The target was a nuclear transport factor 2 family protein from Nocardiaceae.

Target sequence: MTTPRELADRYVERVNAGDLEGIVALFAVDAELLNPFGHFVGSDQVRGFYEKTILTVVPRVTAAGWVEQDNRIAFELEARVDGYQAVQYAMDHLTMSADREHIGRMALYYRQLSQ

Starting nanobody binder, numbered sequentially along the chain: QVQLVESGGGLVQAGGSLRLSCAVSGRTRGIFYMGWFRQAPGKEREFVATIHVHFDKTLYADSVKGRFTISRDTAKNMVFLQMNSLKIEDTALYYCAVSAFLGPPENLLGSQYDYWGQGTQVTVSS

This is the structural model for those sequences.
């Protein structure tokens, strides 16, 4: 039985490793990924998103501020890309699939900064 | 590590058109946004337009919306700004810039663009 925190930890680890196939494997085959770029449903679309955003650049991501309840966890992220000074801030909300072994739904929220 | 070279500036009459180009070279991995900014004499640099290099999502400043179009050529690491219906107030030094920002363009601040070109002058006369 995997906890939401254990699944989130694996997700962050695989993002930091640039492990595209390992990231996709965490998602259920019918999983949903929601973010400002679209609504991605199923393994092929989830793969397409991460391929475009992660594969050629491996960001250094740190997670904190975990809030876990039942089959869900939300956490804050900071991301950095080598050679670039900008630090990026987001929050992810992960819901486990019914089998309690995979990500069933992942929603990405980006922090709005003051101008 | 990243070099940007703008071209295409010049003198144009009000109502006219001009197309700016920016060639990006060097360590281009991690570029997710290519954008244009401008600075008129005595004014602060202001945002003009930006485009996400993978999802082609764009954002324009209100003052140029409907008149300017940003586009890119992924194969050549180039970004373009097509400027139509030019006005005297569009006179400025135009800069291209790039960012590794992973979020949507509405959340991207000018301070998050790490590499900038030298600028190309656009002068609009009456």
């Amino acid at each position: 039985m995997t906890t939401p925190r254990e699944l989130a930890d694996r997700y962050v680890e695989r993002v930091n490793a640039g492990d595209l196939e390992g990231i996709v494997a965490l998602f259920a085959v019918d999983a949903e990924l929601l973010n400002p770029f679209g609504h991605f449903v199923g393994s092929d679309q989830v793969r397409g998103f991460y391929e475009k955003t992660i594969l050629t650049v491996v960001p250094r991501v740190t997670a904190a501020g975990w809030v876990e309840q039942d089959n869900r966890i939300a956490f804050e992220l900071e991301a950095r890309v080598d050679g670039y000074q900008a630090v990026q801030y987001a929050m992810d909300h992960l819901t486990m699939s019914a089998d309690r072994e995979h990500i069933g739904r992942m929603a990405l929220y980006y922090r709005q900064l003051s101008q | 590590q990243v070099q940007l070279v703008e071209s295409g500036g010049g003198l144009v009459q009000a109502g006219g058109s001009l197309r700016l180009s920016c060639a990006v070279s060097g360590r281009t991995r991690g570029i997710f946004y290519m954008g244009w900014f401008r600075q008129a004499p005595g004014k602060e640099r202001e945002f003009v337009a930006t485009i996400h290099v993978h999802f082609d999502k764009t954002l324009y400043a209100d003052s140029v919306k409907g008149r300017f179009t940003i586009s890119r050529d992924t194969a050549k690491n180039m970004v373009f700004l097509q400027m139509n219906s030019l006005k005297i107030e569009d006179t400025a030094l135009y800069y291209c810039a790039v960012s590794a920002f992973l979020g949507p363009p509405e959340n991207l601040l000018g301070s998050q663009y790490d590499y900038w070109g030298q600028g190309t002058q656009v002068t609009v006369s009456s």

All structures and effects on binding were predictions, obtained by scoring computer-modelled interfaces rather than by measurement.

## Variant 1: H52F

The binder's His52, in CDR2, rested against target Phe37. With H52F, predicted affinity decreased sharply. Phe52 still met Phe37 and also reached target Thr53, but CDR3 lost packing against target Gln88 and a hydrogen bond to target Tyr110. The larger ring may have shifted the way the binder sat.

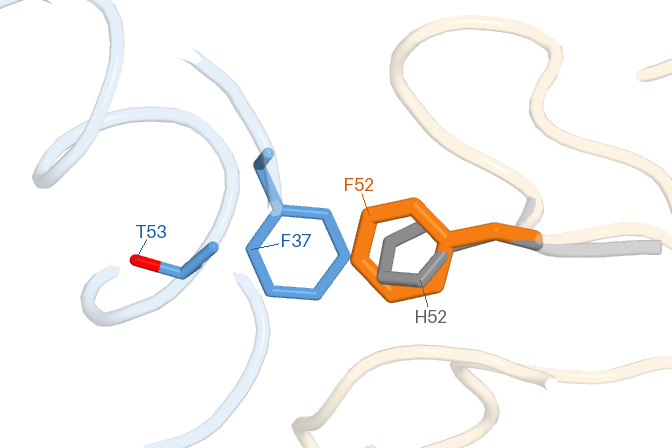
H52F beside target Phe37 and Thr53, with the old side chain in gray, the new one in orange and target residues in blue. Throughout, dashed lines are the polar contacts of just the one model drawn; the description keeps to bonds found in a majority of the models.

## Variant 2: G30W+H54E

In the binder, Gly30 of CDR1 grazed target Val57 and Tyr84, while His54 of CDR2 lay against target Lys52. The predicted effect of G30W+H54E was negative. Trp30 spread across target Val57, Val81, Asp82 and Tyr84, and Glu54 stayed against Lys52. However, binder Arg29 lost its hydrogen bonds to target Thr56 and Tyr84, suggesting that CDR1 had moved to accommodate the tryptophan.

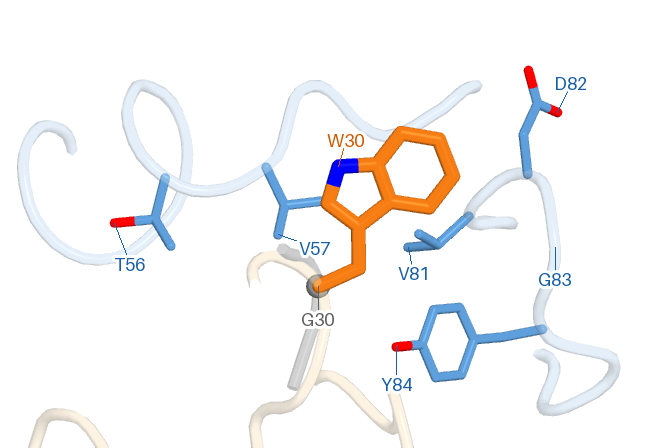
G30W among target Val57, Val81, Asp82 and Tyr84.

## Variant 3: I31P+Y33K

Both substitutions fell in CDR1, where Ile31 contacted target Tyr84 and Tyr33 only brushed target Phe37. The variant was predicted to bind more weakly. Neither new residue held a steady contact, and binder Asn107 lost its hydrogen bonds to the target backbone. Proline may have distorted the loop, or lysine may have supported it less well than tyrosine.

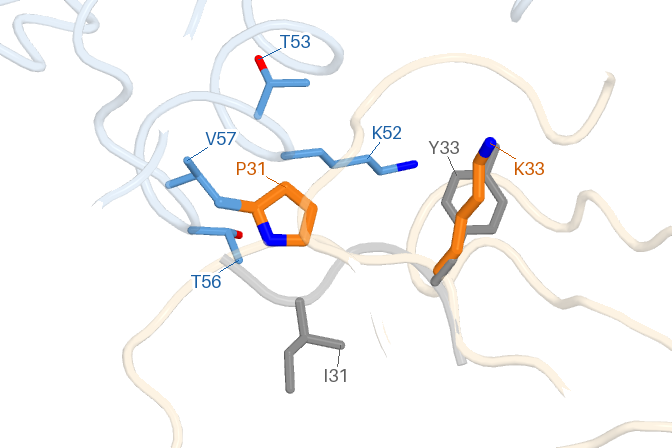
I31P+Y33K near target Lys52, Thr53, Thr56 and Val57, with the old binder laid onto the new pose.

## Variant 4: L109P

Leu109, in CDR3, touched Leu113 in the target's C-terminal tail. L109P was predicted to stabilize the complex and became the baseline. Pro109 kept that contact and added target Gln115, although binder Arg29 and Ile31 loosened their hold. Proline restricts the backbone, so it may have held CDR3 in a shape suited to the tail.

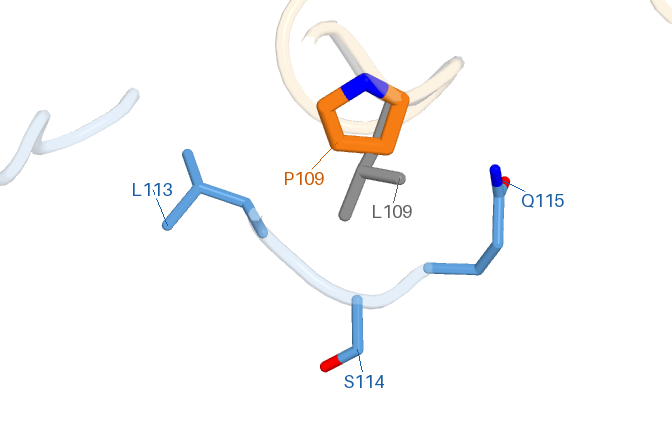
L109P alongside target Leu113, Ser114 and Gln115.

## Variant 5: L102Y+G110S

In CDR3, Leu102 sat against target Pro59 and Gln88, with a backbone hydrogen bond to the latter, and Gly110 skimmed target Gln115. L102Y+G110S was inferior to the baseline by the score. The contacts were essentially unchanged and did not explain the result.

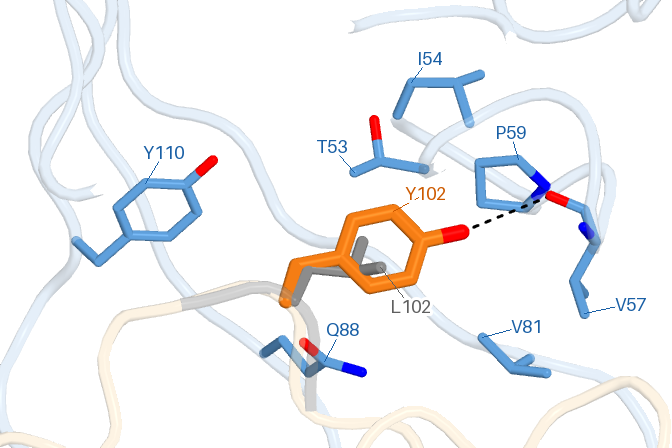
L102Y surrounded by target Thr53, Val57, Pro59 and Gln88.

## Variant 6: G103E+N107G

The binder's Gly103 lay at the edge of contact with target Phe37, Gln88 and Tyr110. Further along CDR3, Asn107 hydrogen-bonded to the backbone of target Tyr110 and touched target Gln112. Together, the substitutions had a strongly negative predicted effect.

Glu103 pressed against Phe37 and Tyr110, Gly107 scarcely reached the target, and binder Ala100 lost its backbone hydrogen bond to Gln88. Crowding a charge between aromatic rings was plausibly costly, though removing the asparagine side chain could also have contributed.

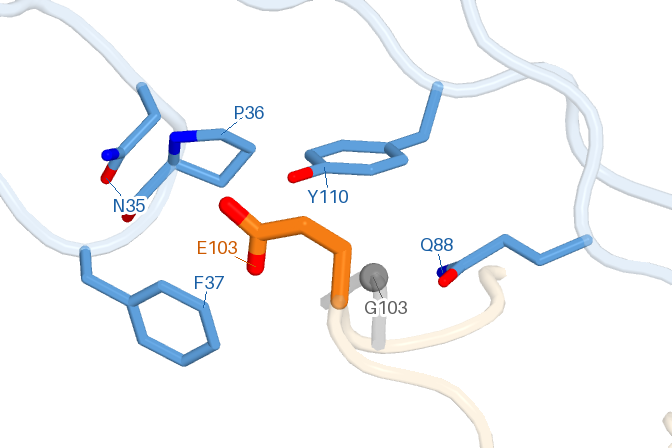
G103E near target Pro36, Phe37, Gln88 and Tyr110.

## Variant 7: H54N

In the baseline, binder His54 touched and hydrogen-bonded to Lys52 and Thr56 on a helical stretch of the target. H54N left predicted affinity about the same and was not adopted. Asn54 retained both the packing against Lys52 and the bond to its backbone, so a smaller polar side chain apparently sufficed.

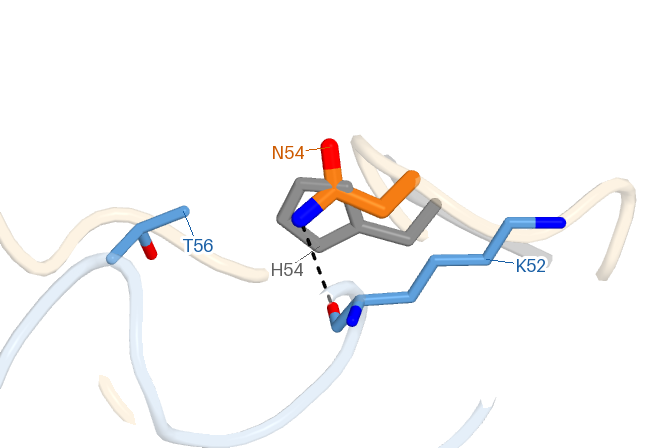
H54N next to target Lys52 and Thr56.

## Variant 8: H54W+F55L

This pair replaced binder His54, with its contacts to target Lys52 and Thr56, and its neighbor Phe55, which nestled among target Phe37, Phe49, Lys52 and Thr53. Predicted affinity decreased. Trp54 touched the same residues as histidine without the hydrogen bonds, and Leu55 reached only Phe37. Leucine probably filled this partly aromatic site less completely, although the substitutions were not tested separately.

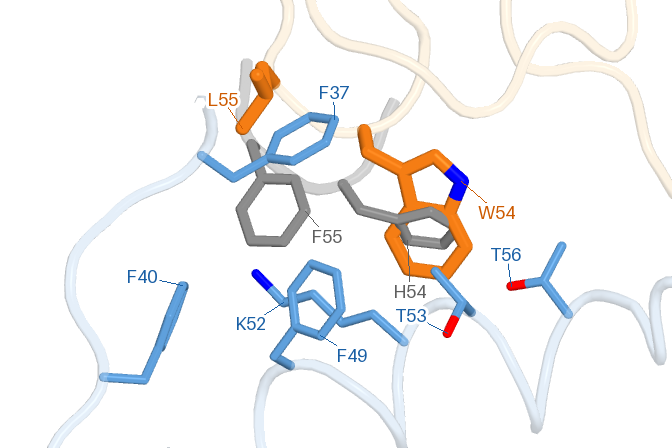
H54W+F55L with target Phe37, Phe49, Lys52, Thr53 and Thr56.

## Variant 9: R29G+D114L

Binder Arg29 now made only glancing contact with target Thr56 and Val57. Asp114, in CDR3, lay along target Tyr84 and Gln85 and hydrogen-bonded to the Gln85 backbone. R29G+D114L was predicted to destabilize the complex. Gly29 had no stable partner, and Leu114 kept only Tyr84. A leucine side chain cannot accept a hydrogen bond, which may have mattered, as may the flexibility that glycine brought to CDR1.

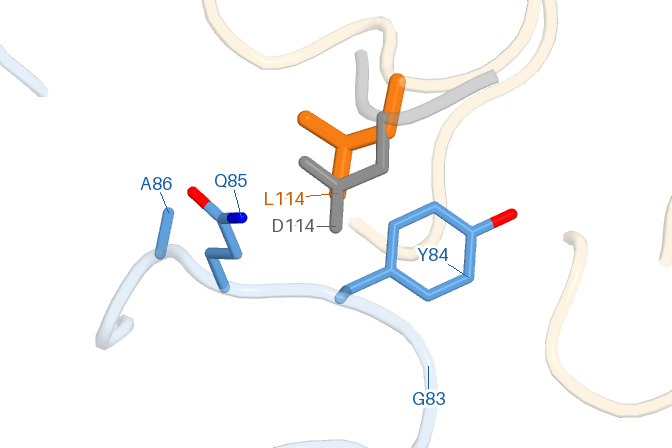
D114L beside target Gly83, Tyr84, Gln85 and Ala86.

## Variant 10: H54N+N107L

Here the change at binder His54, facing target Lys52 and Thr56, was paired with one at Asn107, which bonded to the backbone of target Tyr110 and touched target Gln112. The variant was predicted to bind more tightly, and both substitutions joined L109P in the baseline.

Asn54 held on to Lys52, while Leu107 gave up the hydrogen bond and settled against both Tyr110 and Gln112. Because H54N alone had been neutral, N107L was the likely source of the gain. Nonpolar contact with the tyrosine may have been worth more than a hydrogen bond for which water could compete.

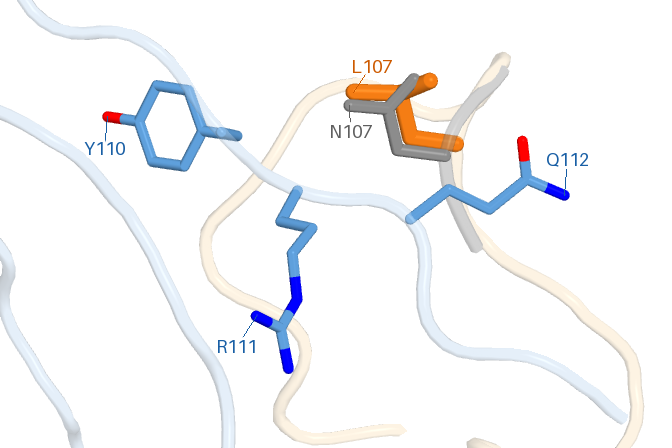
N107L alongside target Tyr110, Arg111 and Gln112.

## Variant 11: L102N

The binder's Leu102 leaned on target Gln88 and bonded to it through its own backbone. For L102N, the predicted effect was negative. Asn102 preserved the hydrogen bond, but its packing moved from Gln88 to target Thr53. With the backbone bond intact, the loss pointed to the side chain, since a polar amide costs more to remove from water than leucine does.

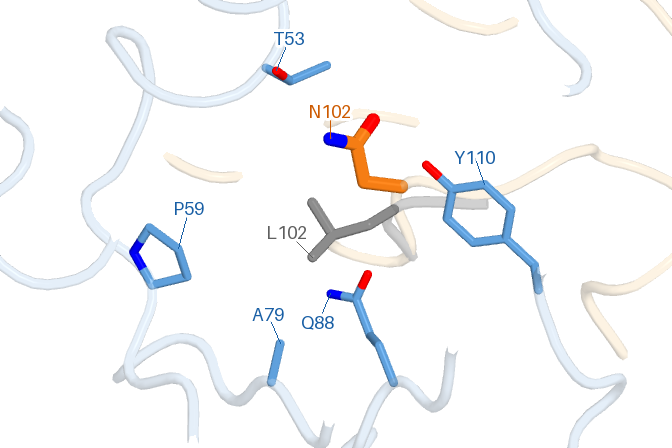
L102N among target Thr53, Pro59, Ala79 and Gln88.

## Variant 12: P109Y+D114Y

Binder Pro109 met target Leu113 and Gln115, while Asp114 touched target Tyr84 and bonded to the backbone of target Gln85. With tyrosine at both positions, predicted affinity decreased. Tyr109 stretched along the target's tail from Gln112 to Gln115 and gained a hydrogen bond. Tyr114, however, lost the Gln85 bond, and binder Tyr115 let go of target Gly83 and Tyr84. Disruption at that loop may have outweighed any benefit at the tail.

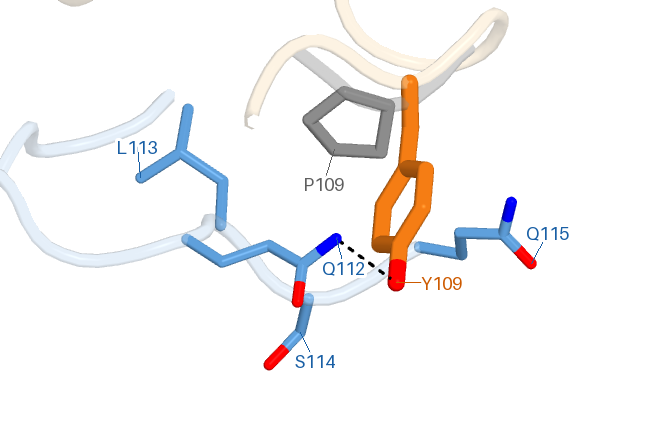
P109Y with target Gln112, Leu113, Ser114 and Gln115.

## Variant 13: G103A+Y115M

In CDR3, Gly103 lightly brushed target Phe37, Gln88 and Tyr110, and Tyr115 rested on target Tyr84 while bonding to the backbone of target Gly83. G103A+Y115M was far inferior by the score.

Ala103 engaged Tyr110 and formed a backbone hydrogen bond to Gln88, but binder Ala100 lost its own bond to Gln88, as it had in the variant containing G103E. Met115 hardly reached the target. Both tight space at position 103 and the missing tyrosine were plausible causes.

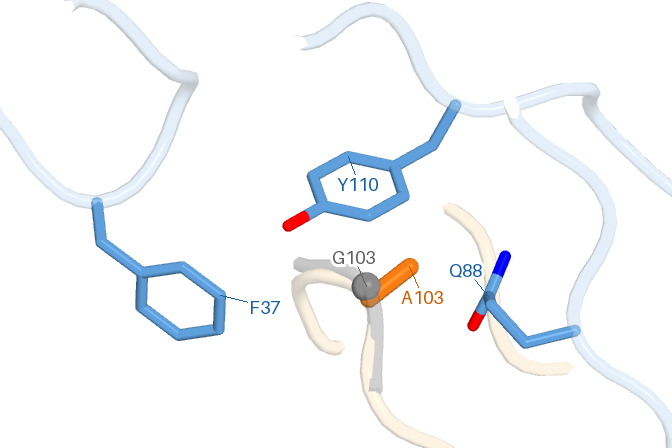
G103A near target Phe37, Gln88 and Tyr110.

## Variant 14: F32L+A100P

Phe32, in CDR1, covered target Thr53, Thr56 and Val57. Ala100, in CDR3, touched target Val81 and Tyr84 and made a backbone hydrogen bond to target Gln88. Predicted affinity increased with F32L+A100P, and the pair was carried into the baseline.

Pro100 kept the alanine's contacts. Leu32 released Thr53, while binder Leu102 gained contact with Thr53 and target Pro59. Proline may have stiffened CDR3, and the smaller residue at 32 may have made room for Leu102, but neither substitution could be credited alone.

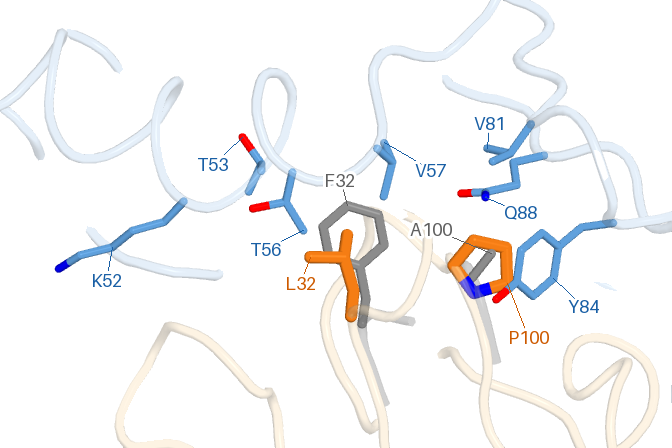
F32L+A100P with target Thr53, Thr56, Val57, Val81, Tyr84 and Gln88.

## Variant 15: L102N+L107A

Binder Leu102 now fitted among target Thr53, Val57, Pro59 and Gln88, and Leu107 lay against target Tyr110 and Gln112. Replacing both was predicted to destabilize the complex. Asn102 retained only its backbone bond to Gln88, and Ala107 fell short of Tyr110. The loss of nonpolar packing was the likely reason, in line with the earlier result for L102N alone.

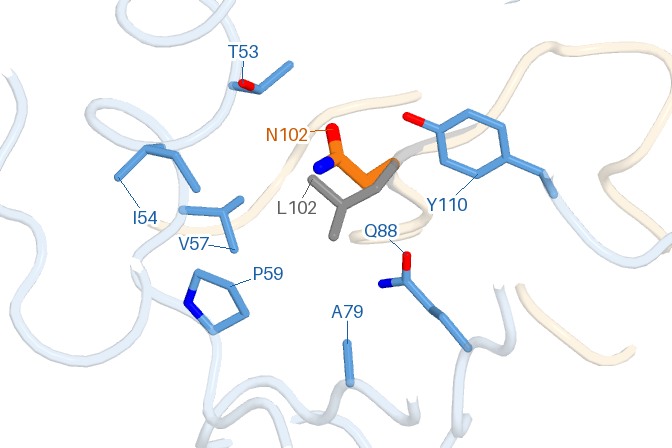
L102N surrounded by target Thr53, Val57, Pro59 and Gln88.

## Variant 16: H52Y+L102K

The binder's His52 contacted target Phe37, and its Leu102 occupied the site formed by target Thr53, Val57, Pro59 and Gln88. H52Y+L102K was predicted to bind much more weakly. Tyr52 stayed on Phe37, but Lys102 kept only Thr53 and the backbone bond to Gln88, while binder Pro100 lost its bond to Gln88. A charge probably suited this largely nonpolar site poorly, and the larger ring at 52 may have added to the cost, as with H52F.

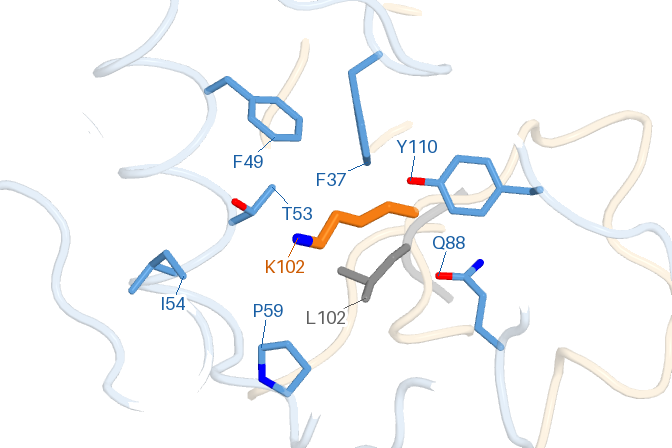
L102K among target Phe37, Thr53, Pro59 and Gln88.

## Variant 17: I31W

Ile31, in CDR1, had only marginal contact with target Thr56 and Tyr84. The predicted effect of I31W was neutral, and the baseline stood. Trp31 merely grazed those residues and target Val57, although contacts appeared elsewhere, including a backbone hydrogen bond from binder Gly30 to Tyr84. The position seemed too peripheral for extra bulk to help.

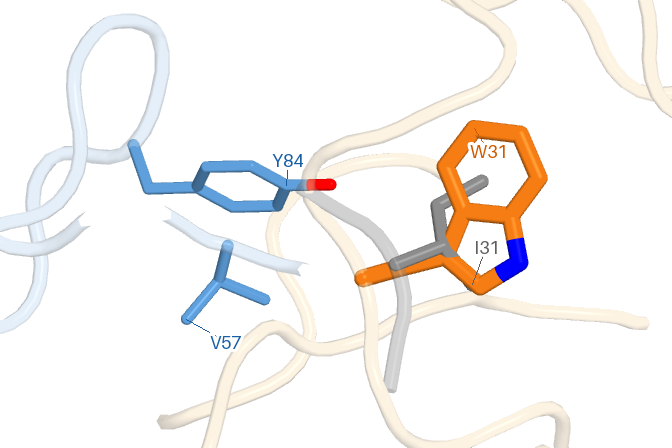
I31W near target Val57 and Tyr84.

## The final design

The best design carried F32L+H54N+A100P+N107L+L109P and was predicted to bind far more tightly than the starting nanobody, with a confidently modelled interface.

Final sequence: QVQLVESGGGLVQAGGSLRLSCAVSGRTRGILYMGWFRQAPGKEREFVATIHVNFDKTLYADSVKGRFTISRDTAKNMVFLQMNSLKIEDTALYYCAVSPFLGPPELLPGSQYDYWGQGTQVTVSS

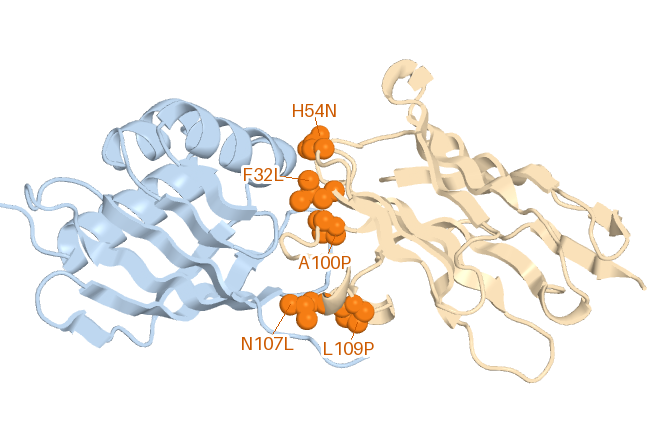
The whole final complex, with the target in pale blue, the binder in pale orange and the side chains that differ from the start as orange spheres.

## What the predictions favored

CDR3 carried most of the interface, and the predictions favored moderately sized nonpolar side chains there: binder Leu102 among target Thr53, Val57, Pro59 and Gln88, and binder Leu107 against target Tyr110. Proline suited position 109, beside the target's tail, and was favored at 100 in combination with Leu32. The better designs also kept binder Gly103, the backbone hydrogen bonds from positions 100 and 102 to target Gln88, and binder Asp114 and Tyr115 bonded to the target loop around Tyr84. Much of that evidence came from paired substitutions.

In CDR2, the preferred arrangement was histidine at 52 and an aromatic Phe55 around target Phe37, with a hydrogen-bonding histidine or asparagine at 54 facing target Lys52.

The changes to avoid, by these predictions, were larger rings at binder position 52, polar or charged replacements at 102 and probably added bulk at 103. Large aromatics at 30 and 109 gained local contacts in variants that nevertheless scored worse, so new packing was best judged together with whatever the rest of the interface lost.